# Nanobody mutants against a bacterial polyketide cyclase

A helical tryptophan was the landmark of this site on a bacterial polyketide cyclase, with leucines and acidic side chains around it and loops alongside. The binder was a 113-residue nanobody. All structures and binding effects described here came from computation, and none from experiment.

Target sequence: MSIFEIAEHFFKACESGEGWDGCAKYCIPDATFSAEASGLDALGTLKEYADWMGDLYDNVSSASYKIKGFAADETRDTVLAYAVFSATPKNKEKTFSTNYVYSIEFNGEQIIHVTKIWNDGYKIWND

Starting nanobody: EVQLVESGGGVVQPGGSLRLSCVASRIISSKRVMAWYRQTPGNQRDWLATIVSSDRPIYADSVKGRFTVSRDNAKNTVYLQMNSLRPEDTALYYCRDGLFDYWGQGTLVTVSS

The predicted pose of the binder on its target:
Amino acid sequence: MSIFEIAEHFFKACESGEGWDGCAKYCIPDATFSAEASGLDALGTLKEYADWMGDLYDNVSSASYKIKGFAADETRDTVLAYAVFSATPKNKEKTFSTNYVYSIEFNGEQIIHVTKIWNDGYKIWND
Amino acid sequence: EVQLVESGGGVVQPGGSLRLSCVASRIISSKRVMAWYRQTPGNQRDWLATIVSSDRPIYADSVKGRFTVSRDNAKNTVYLQMNSLRPEDTALYYCRDGLFDYWGQGTLVTVSS
Repeated sequence: MSIFEIAEHFFKACESGEGWDGCAKYCIPDATFSAEASGLDALGTLKEYADWMGDLYDNVSSASYKIKGFAADETRDTVLAYAVFSATPKNKEKTFSTNYVYSIEFNGEQIIHVTKIWNDGYKIWND
Repeated sequence: EVQLVESGGGVVQPGGSLRLSCVASRIISSKRVMAWYRQTPGNQRDWLATIVSSDRPIYADSVKGRFTVSRDNAKNTVYLQMNSLRPEDTALYYCRDGLFDYWGQGTLVTVSS
């Protein structure tokens, strides 16, 4: 599979809240994570981040994502995913949405690092 | 929705110890990212410690070796053990839920001779 196809499978698993159990097959066991966002900057492993997404899914009444751009840079072994994630916390009627980017870095056919970049996601979750 | 309630603050002498507790109003995941911050008047909240889904603790340099974060999932509680307290540790201490970024009301710690 190409890094584009592998990244698509990983993205679906991650953003559907499957946790590390759903994501691990695309990744080295000790894959790392970083975020340019308050509240996620303590997460250092992709396992921790994938499980954070699973916890999110356990605590919302609805969630969805929409891919807005998805592109492989084969020369840098990187896939960029631009998407919108929307969720309604349990016991709330208000749905929150945030734009974000993943940089998904590969060694061969295995993910080694994901960087998440978003701007106003923190403010969206405060209500 | 989710309320976080800190407790265990008080007045203590320099060199002393306190253990803070943070109890959530609803059952939260045993894998929840939880953090401790403190704030002095006129300043931004300072990050102190975080406990992530693997129970891995991460500490700010200013408290490393003196503070320990832990959790007891059976009690839905996160703890901050504070040892070797100094006057500069005097602050209002908050816990934070890293999933939805909820904050508690804080518990006051005063370190004075």

Numbering runs sequentially along each chain, without an antibody scheme. At the start, the binder's CDR1 paired K31 and R32 with target D51 and D55, and its CDR2 lay against target A42, L43 and E48. In CDR3, L99 and F100 together covered the target's W52, L56, N59, V60 and P89.

## 1. I28L+S54G+G98I

With I28L+S54G+G98I, the binder was predicted to rank above the starting design. In CDR3, I98 packed against target G39 and L40, replacing glycine's backbone hydrogen bond to target W52. Binder position 54 lost its hydrogen bond to target E48, position 28 had no steady contact either way, and binder K31 lost its salt bridge. The added nonpolar packing may have outweighed these losses, but all three mutations were carried forward together.

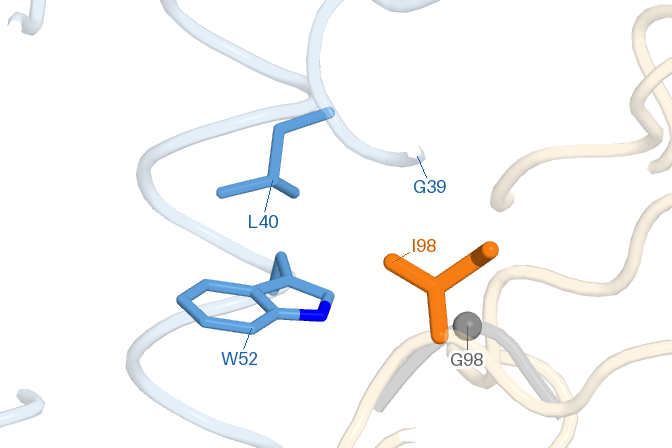
G98I beside target G39, L40 and W52, with the old side chain gray, the new one orange and target residues blue. Throughout, dashed lines are the polar contacts of just the one model drawn; some don't hold up in repeat predictions, and the text doesn't count them.

## 2. S53K+R96F+I98L

Predicted affinity following S53K+R96F+I98L turned out far lower than for the best design so far, and no reliable pose emerged. Binder S53 had made no steady contact, but R96 in CDR3 had hydrogen-bonded to target S38, which a phenylalanine side chain cannot do. Leucine also reshaped position 98, so the cause remained open.

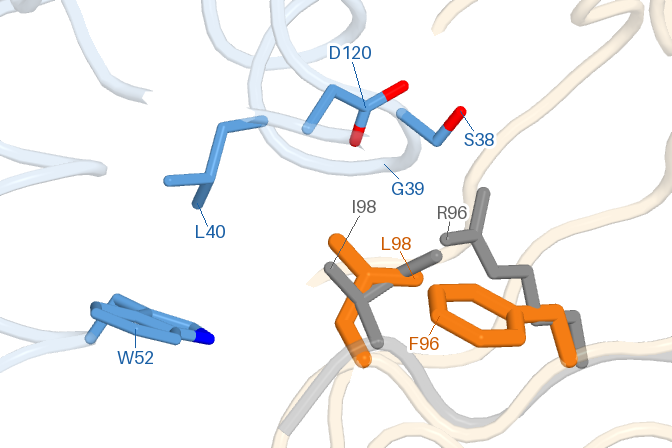
I98L and R96F with target S38, G39, L40, W52 and D120.

## 3. R96N

R96N alone greatly weakened modelled binding and left the binder's placement uncertain. Asparagine can donate hydrogen bonds, but it is uncharged and much shorter than arginine, and probably could not reach target S38.

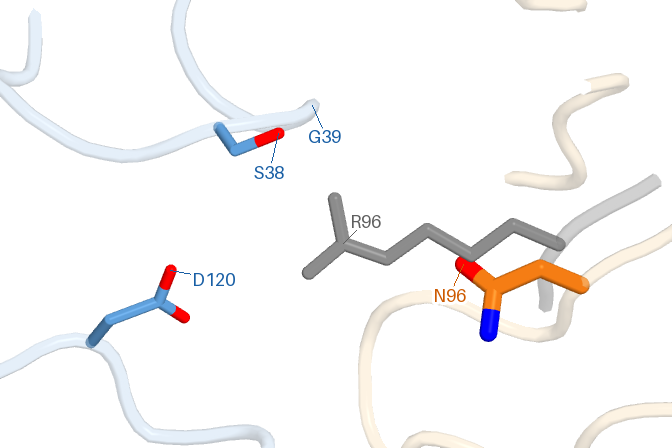
R96N with target S38, G39 and D120.

## 4. R56L+I58Y

The binder bearing R56L+I58Y was predicted to engage the target far less tightly than the best design so far. Both mutations lay in CDR2: leucine removed the charge that paired with target E48, and tyrosine put a ring where isoleucine had only grazed target A42. Either could have explained the lack of a convincing pose.

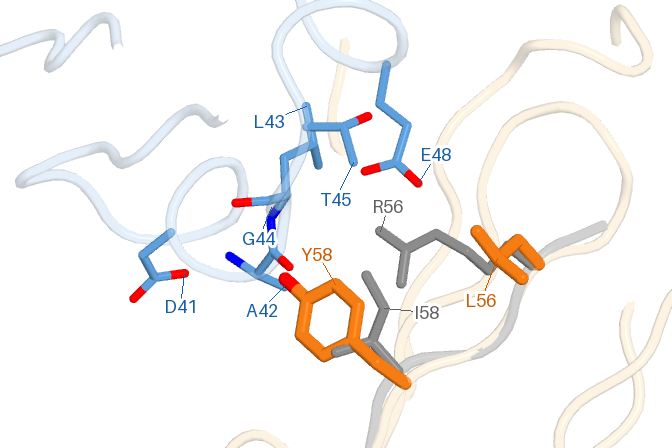
R56L and I58Y, laid onto the earlier pose, with target D41, A42, L43, G44, T45 and E48.

## 5. I98G

With I98G, the binder likely ranked far below the best design so far, and no dependable pose was found. The reversion removed the side chain resting on target G39 and L40. Glycine had been workable at the start, so the binder may have needed this packing more once the neighbouring CDRs had changed.

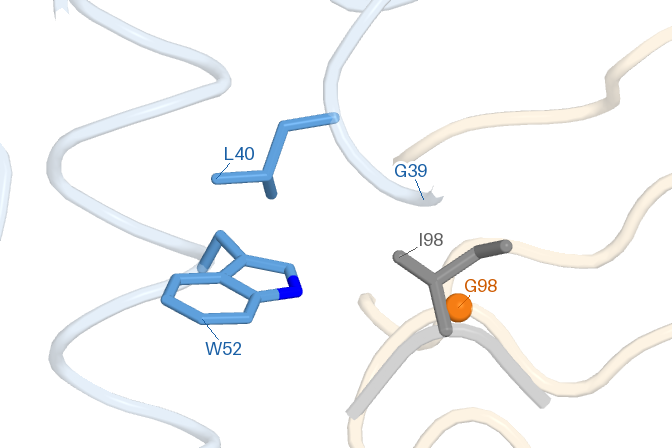
I98G with target G39, L40 and W52.

## 6. Y102D

Computed affinity following Y102D turned out far higher, and the mutation was kept. At the end of CDR3, tyrosine had only brushed target K92, and aspartate made no steady contact. Elsewhere, binder R26 gained packing on target N91, and binder S29 a hydrogen bond to target D55. A negative charge near the lysine may have helped, though the contacts did not explain so large a gain.

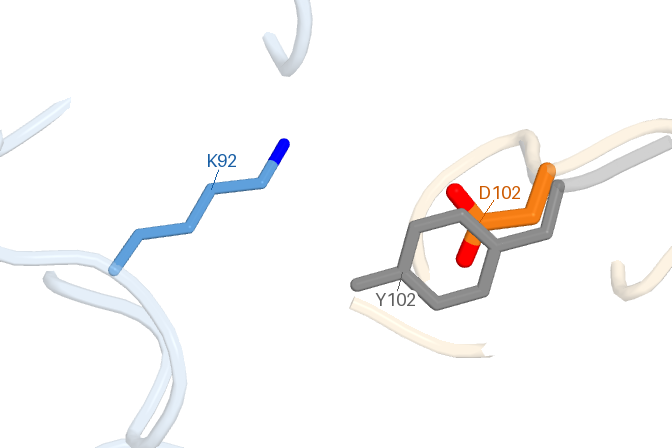
Y102D beside target K92.

## 7. K31R+I58G+R96T

K31R+I58G+R96T sharply weakened predicted binding, with no trustworthy pose. Binder position 31 stayed positive beside target D55, while position 58 lost its side chain. Threonine probably could not reproduce R96's hydrogen bonds to both the backbone and side chain of target S38, although that mutation was not isolated.

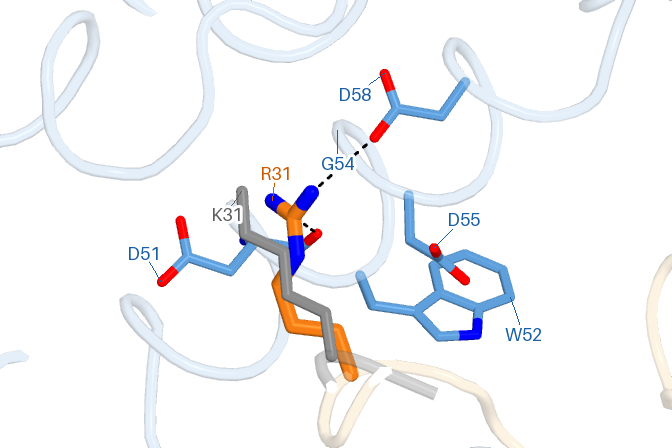
K31R with target D51, W52, G54, D55 and D58.

## 8. S29Y+L99I

The binder bearing S29Y+L99I was expected to hold the target far less tightly than the best design so far, and could not be placed reliably. Tyrosine replaced the small CDR1 serine bonded to target D55. Isoleucine branches nearer the backbone than the leucine that had lain against target W52, L56 and N59. Either change might have crowded this helix.

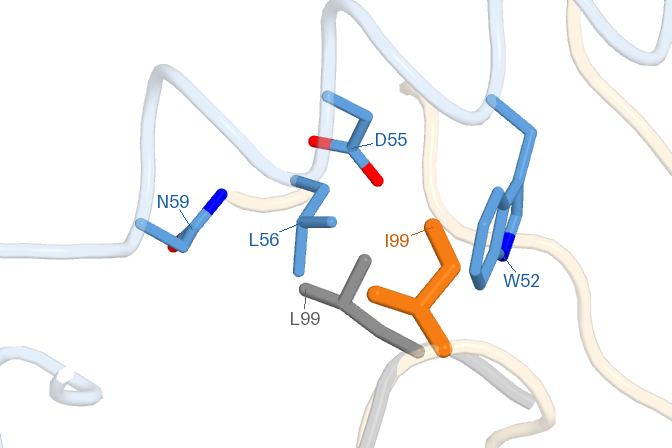
L99I, laid onto the earlier pose, with target W52, D55, L56 and N59.

## 9. I98E

With I98E, the binder fell far below the best design so far in predicted rank and had no settled pose. Target G39 and L40 offered no charge partner for a carboxylate, so this spot seemed to call for isoleucine's nonpolar surface.

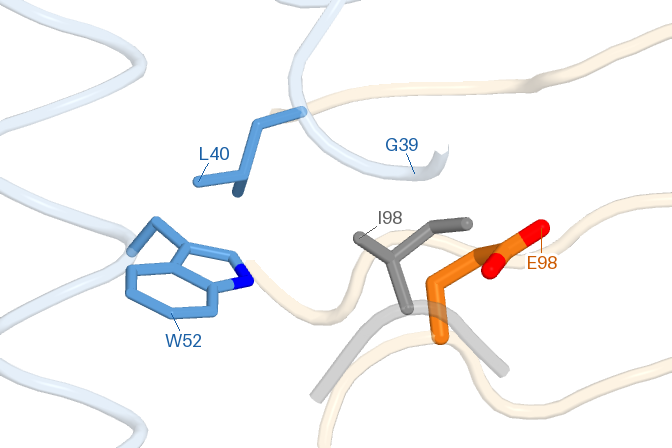
I98E with target G39, L40 and W52.

## 10. R96S

Modelled affinity following R96S turned out far lower, and the pose became uncertain. Like asparagine, serine was polar but short and neutral, suggesting that the bonds to target S38 depended on arginine's reach or its guanidinium group.

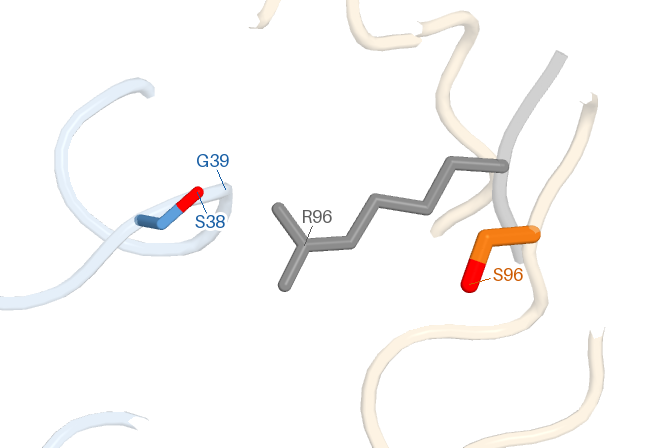
R96S with target S38 and G39.

## 11. K31R

K31R alone left predicted binding about as it was, and was not kept. The CDR1 side chain shifted its packing from target D55 to D51, and binder F100 lost contact with target W125. Either long, positive residue apparently suited this acidic stretch.

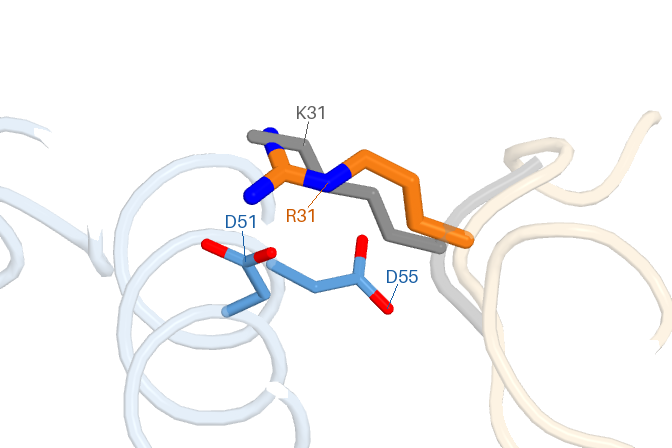
K31R with target D51 and D55.

## 12. S29T

The binder bearing S29T was computed to engage the target about as tightly as the best design so far, which was retained. Threonine only skimmed target D55, where serine had formed a hydrogen bond. Binder I58 gained packing on target A42, while R26, R32 and L99 each lost a contact. The serine's bond therefore seemed dispensable.

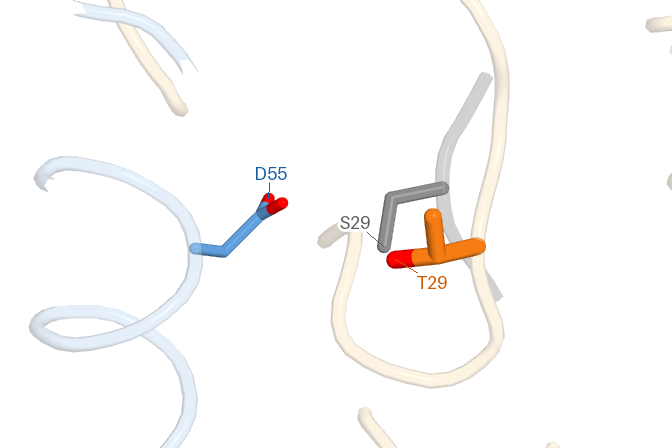
S29T beside target D55.

## 13. V33P+I58W+I98L

With V33P+I58W+I98L, the binder likely ranked far below the best design so far, and no credible pose emerged. Proline constrained the CDR1 backbone where valine had packed on target L43 and W52. Tryptophan added bulk near target A42, and leucine altered the shape facing target G39 and L40. Their effects could not be separated.

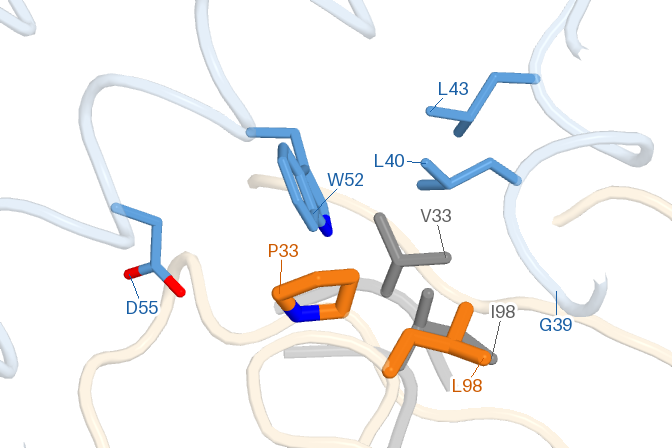
I98L and V33P with target G39, L40, L43, W52 and D55.

## 14. R32H+I58F

Predicted affinity following R32H+I58F turned out far lower, without a reliable pose. Binder R32 had formed a salt bridge with target D55 and a hydrogen bond with target N59, which the shorter, mostly neutral histidine was unlikely to preserve. An aromatic residue at binder position 58 was again a possible contributor.

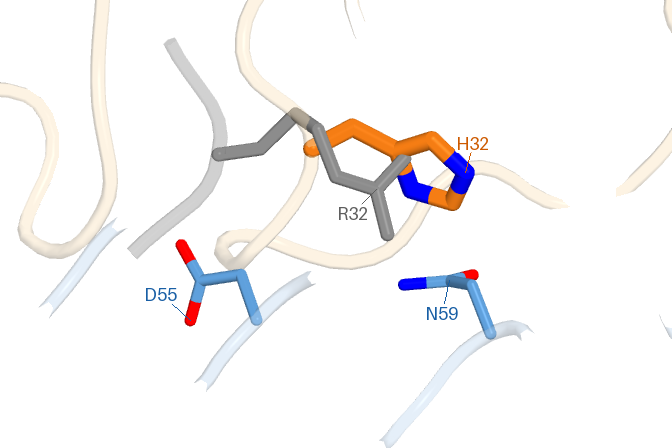
R32H with target D55 and N59.

## 15. I58V+L99S

I58V+L99S strengthened modelled binding, and both mutations were carried forward. Binder V58 packed on target A42, which isoleucine had barely reached. Binder S99 traded leucine's broad packing for a hydrogen bond to target W52. Binder E1 also gained a backbone hydrogen bond with target N91, and R26 moved from there to target N59. The smaller side chains may have let the binder settle better, but neither was tested alone.

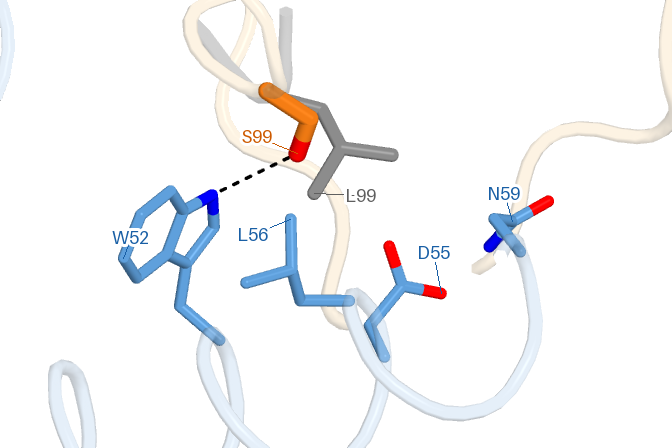
L99S with target W52, D55, L56 and N59.

## 16. R26S+S29V+S99E

The binder bearing R26S+S29V+S99E was predicted to bind far less tightly than the best design so far. Binder E99 packed on target W52 and L56, but lost the hydrogen bond and brought negative charge close to target D55. Binder V29 lost the bond to that aspartate, while S26 contacted target N91 instead of N59. Repulsion was a plausible contributor.

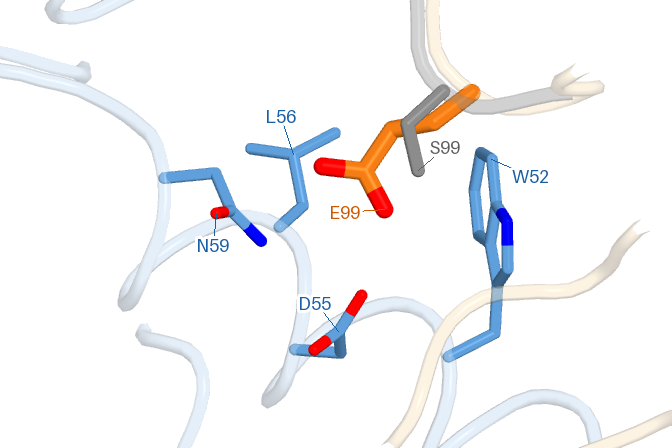
S99E with target W52, D55, L56 and N59.

## 17. K31R+V58N+S99L

With K31R+V58N+S99L, the binder's predicted rank was far below the best design so far. Binder R31 formed a salt bridge with target D58, binder N58 hydrogen-bonded to the backbone of target A42, and L99 regained its broad packing. However, the hydrogen bonds from binder E1, S29 and S99 disappeared, as did R26's packing. The new contacts apparently did not compensate.

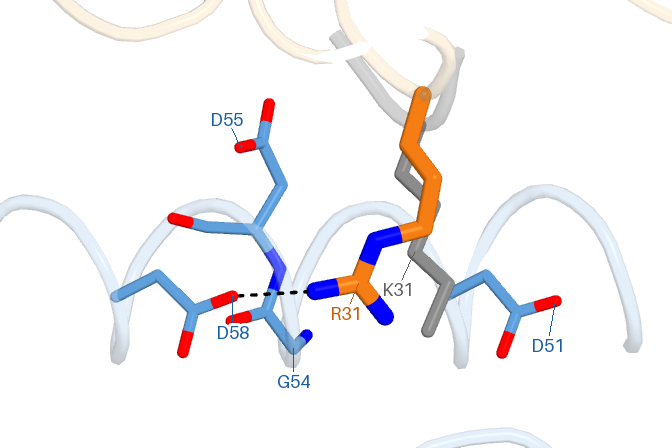
K31R with target D51, G54, D55 and D58.

## 18. K31F+D102E

Computed affinity following K31F+D102E turned out far lower, with no dependable pose. Phenylalanine removed the positive charge beside target D51 and D55. Glutamate lengthened binder D102, which by then formed a salt bridge with target K92. Either could have upset the charge pairing.

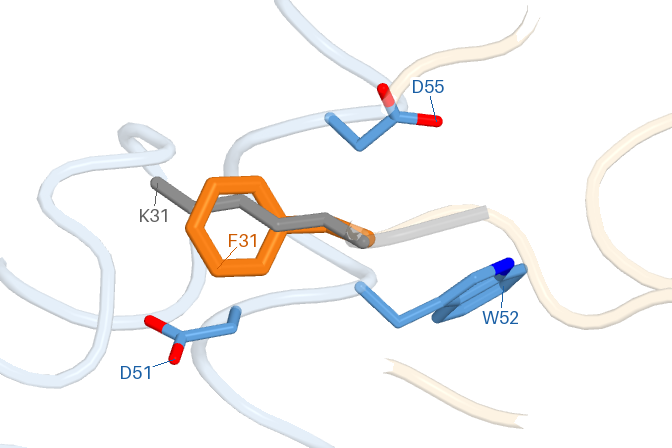
K31F, laid onto the earlier pose, with target D51, W52 and D55.

## The final design

Mutant 15 was the best overall, carrying I28L+S54G+I58V+G98I+L99S+Y102D. It was predicted to bind far better than the start, with a confidently modelled interface.

Final nanobody: EVQLVESGGGVVQPGGSLRLSCVASRILSSKRVMAWYRQTPGNQRDWLATIVSGDRPVYADSVKGRFTVSRDNAKNTVYLQMNSLRPEDTALYYCRDISFDDWGQGTLVTVSS

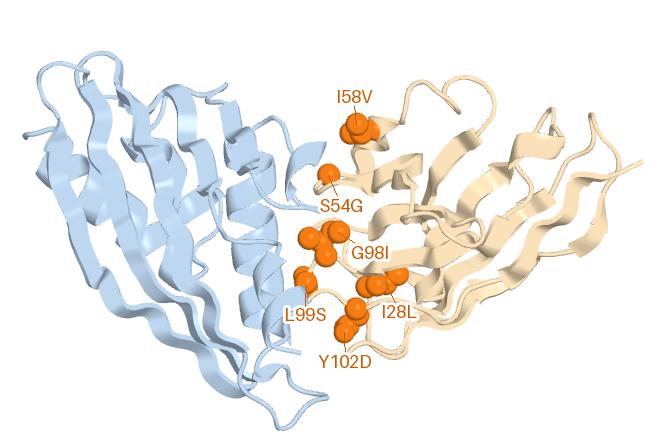
The final complex, with the target pale blue, the binder pale orange and side chains differing from the start as orange spheres.

## What the target wanted

The predictions favored binder R96 reaching target S38, and I98 covering target G39 and L40. Single mutations supported these most directly, arguing against short polar residues at 96 and against glycine or glutamate at 98.

They also favored complementary charges: lysine or arginine at binder 31, R32 and R56 facing the target's D51, D55 and E48, and binder D101 and D102 facing its K123 and K92. Binder V33, V52 and F100 supplied nonpolar packing. Valine at binder 58 and serine at 99 were favored as a pair, while position 29 accepted serine or threonine.

Aromatics at binder 29, 31 or 58, a negative charge at 99, and loss of R32 or R56 all looked best avoided, although each appeared only alongside other mutations.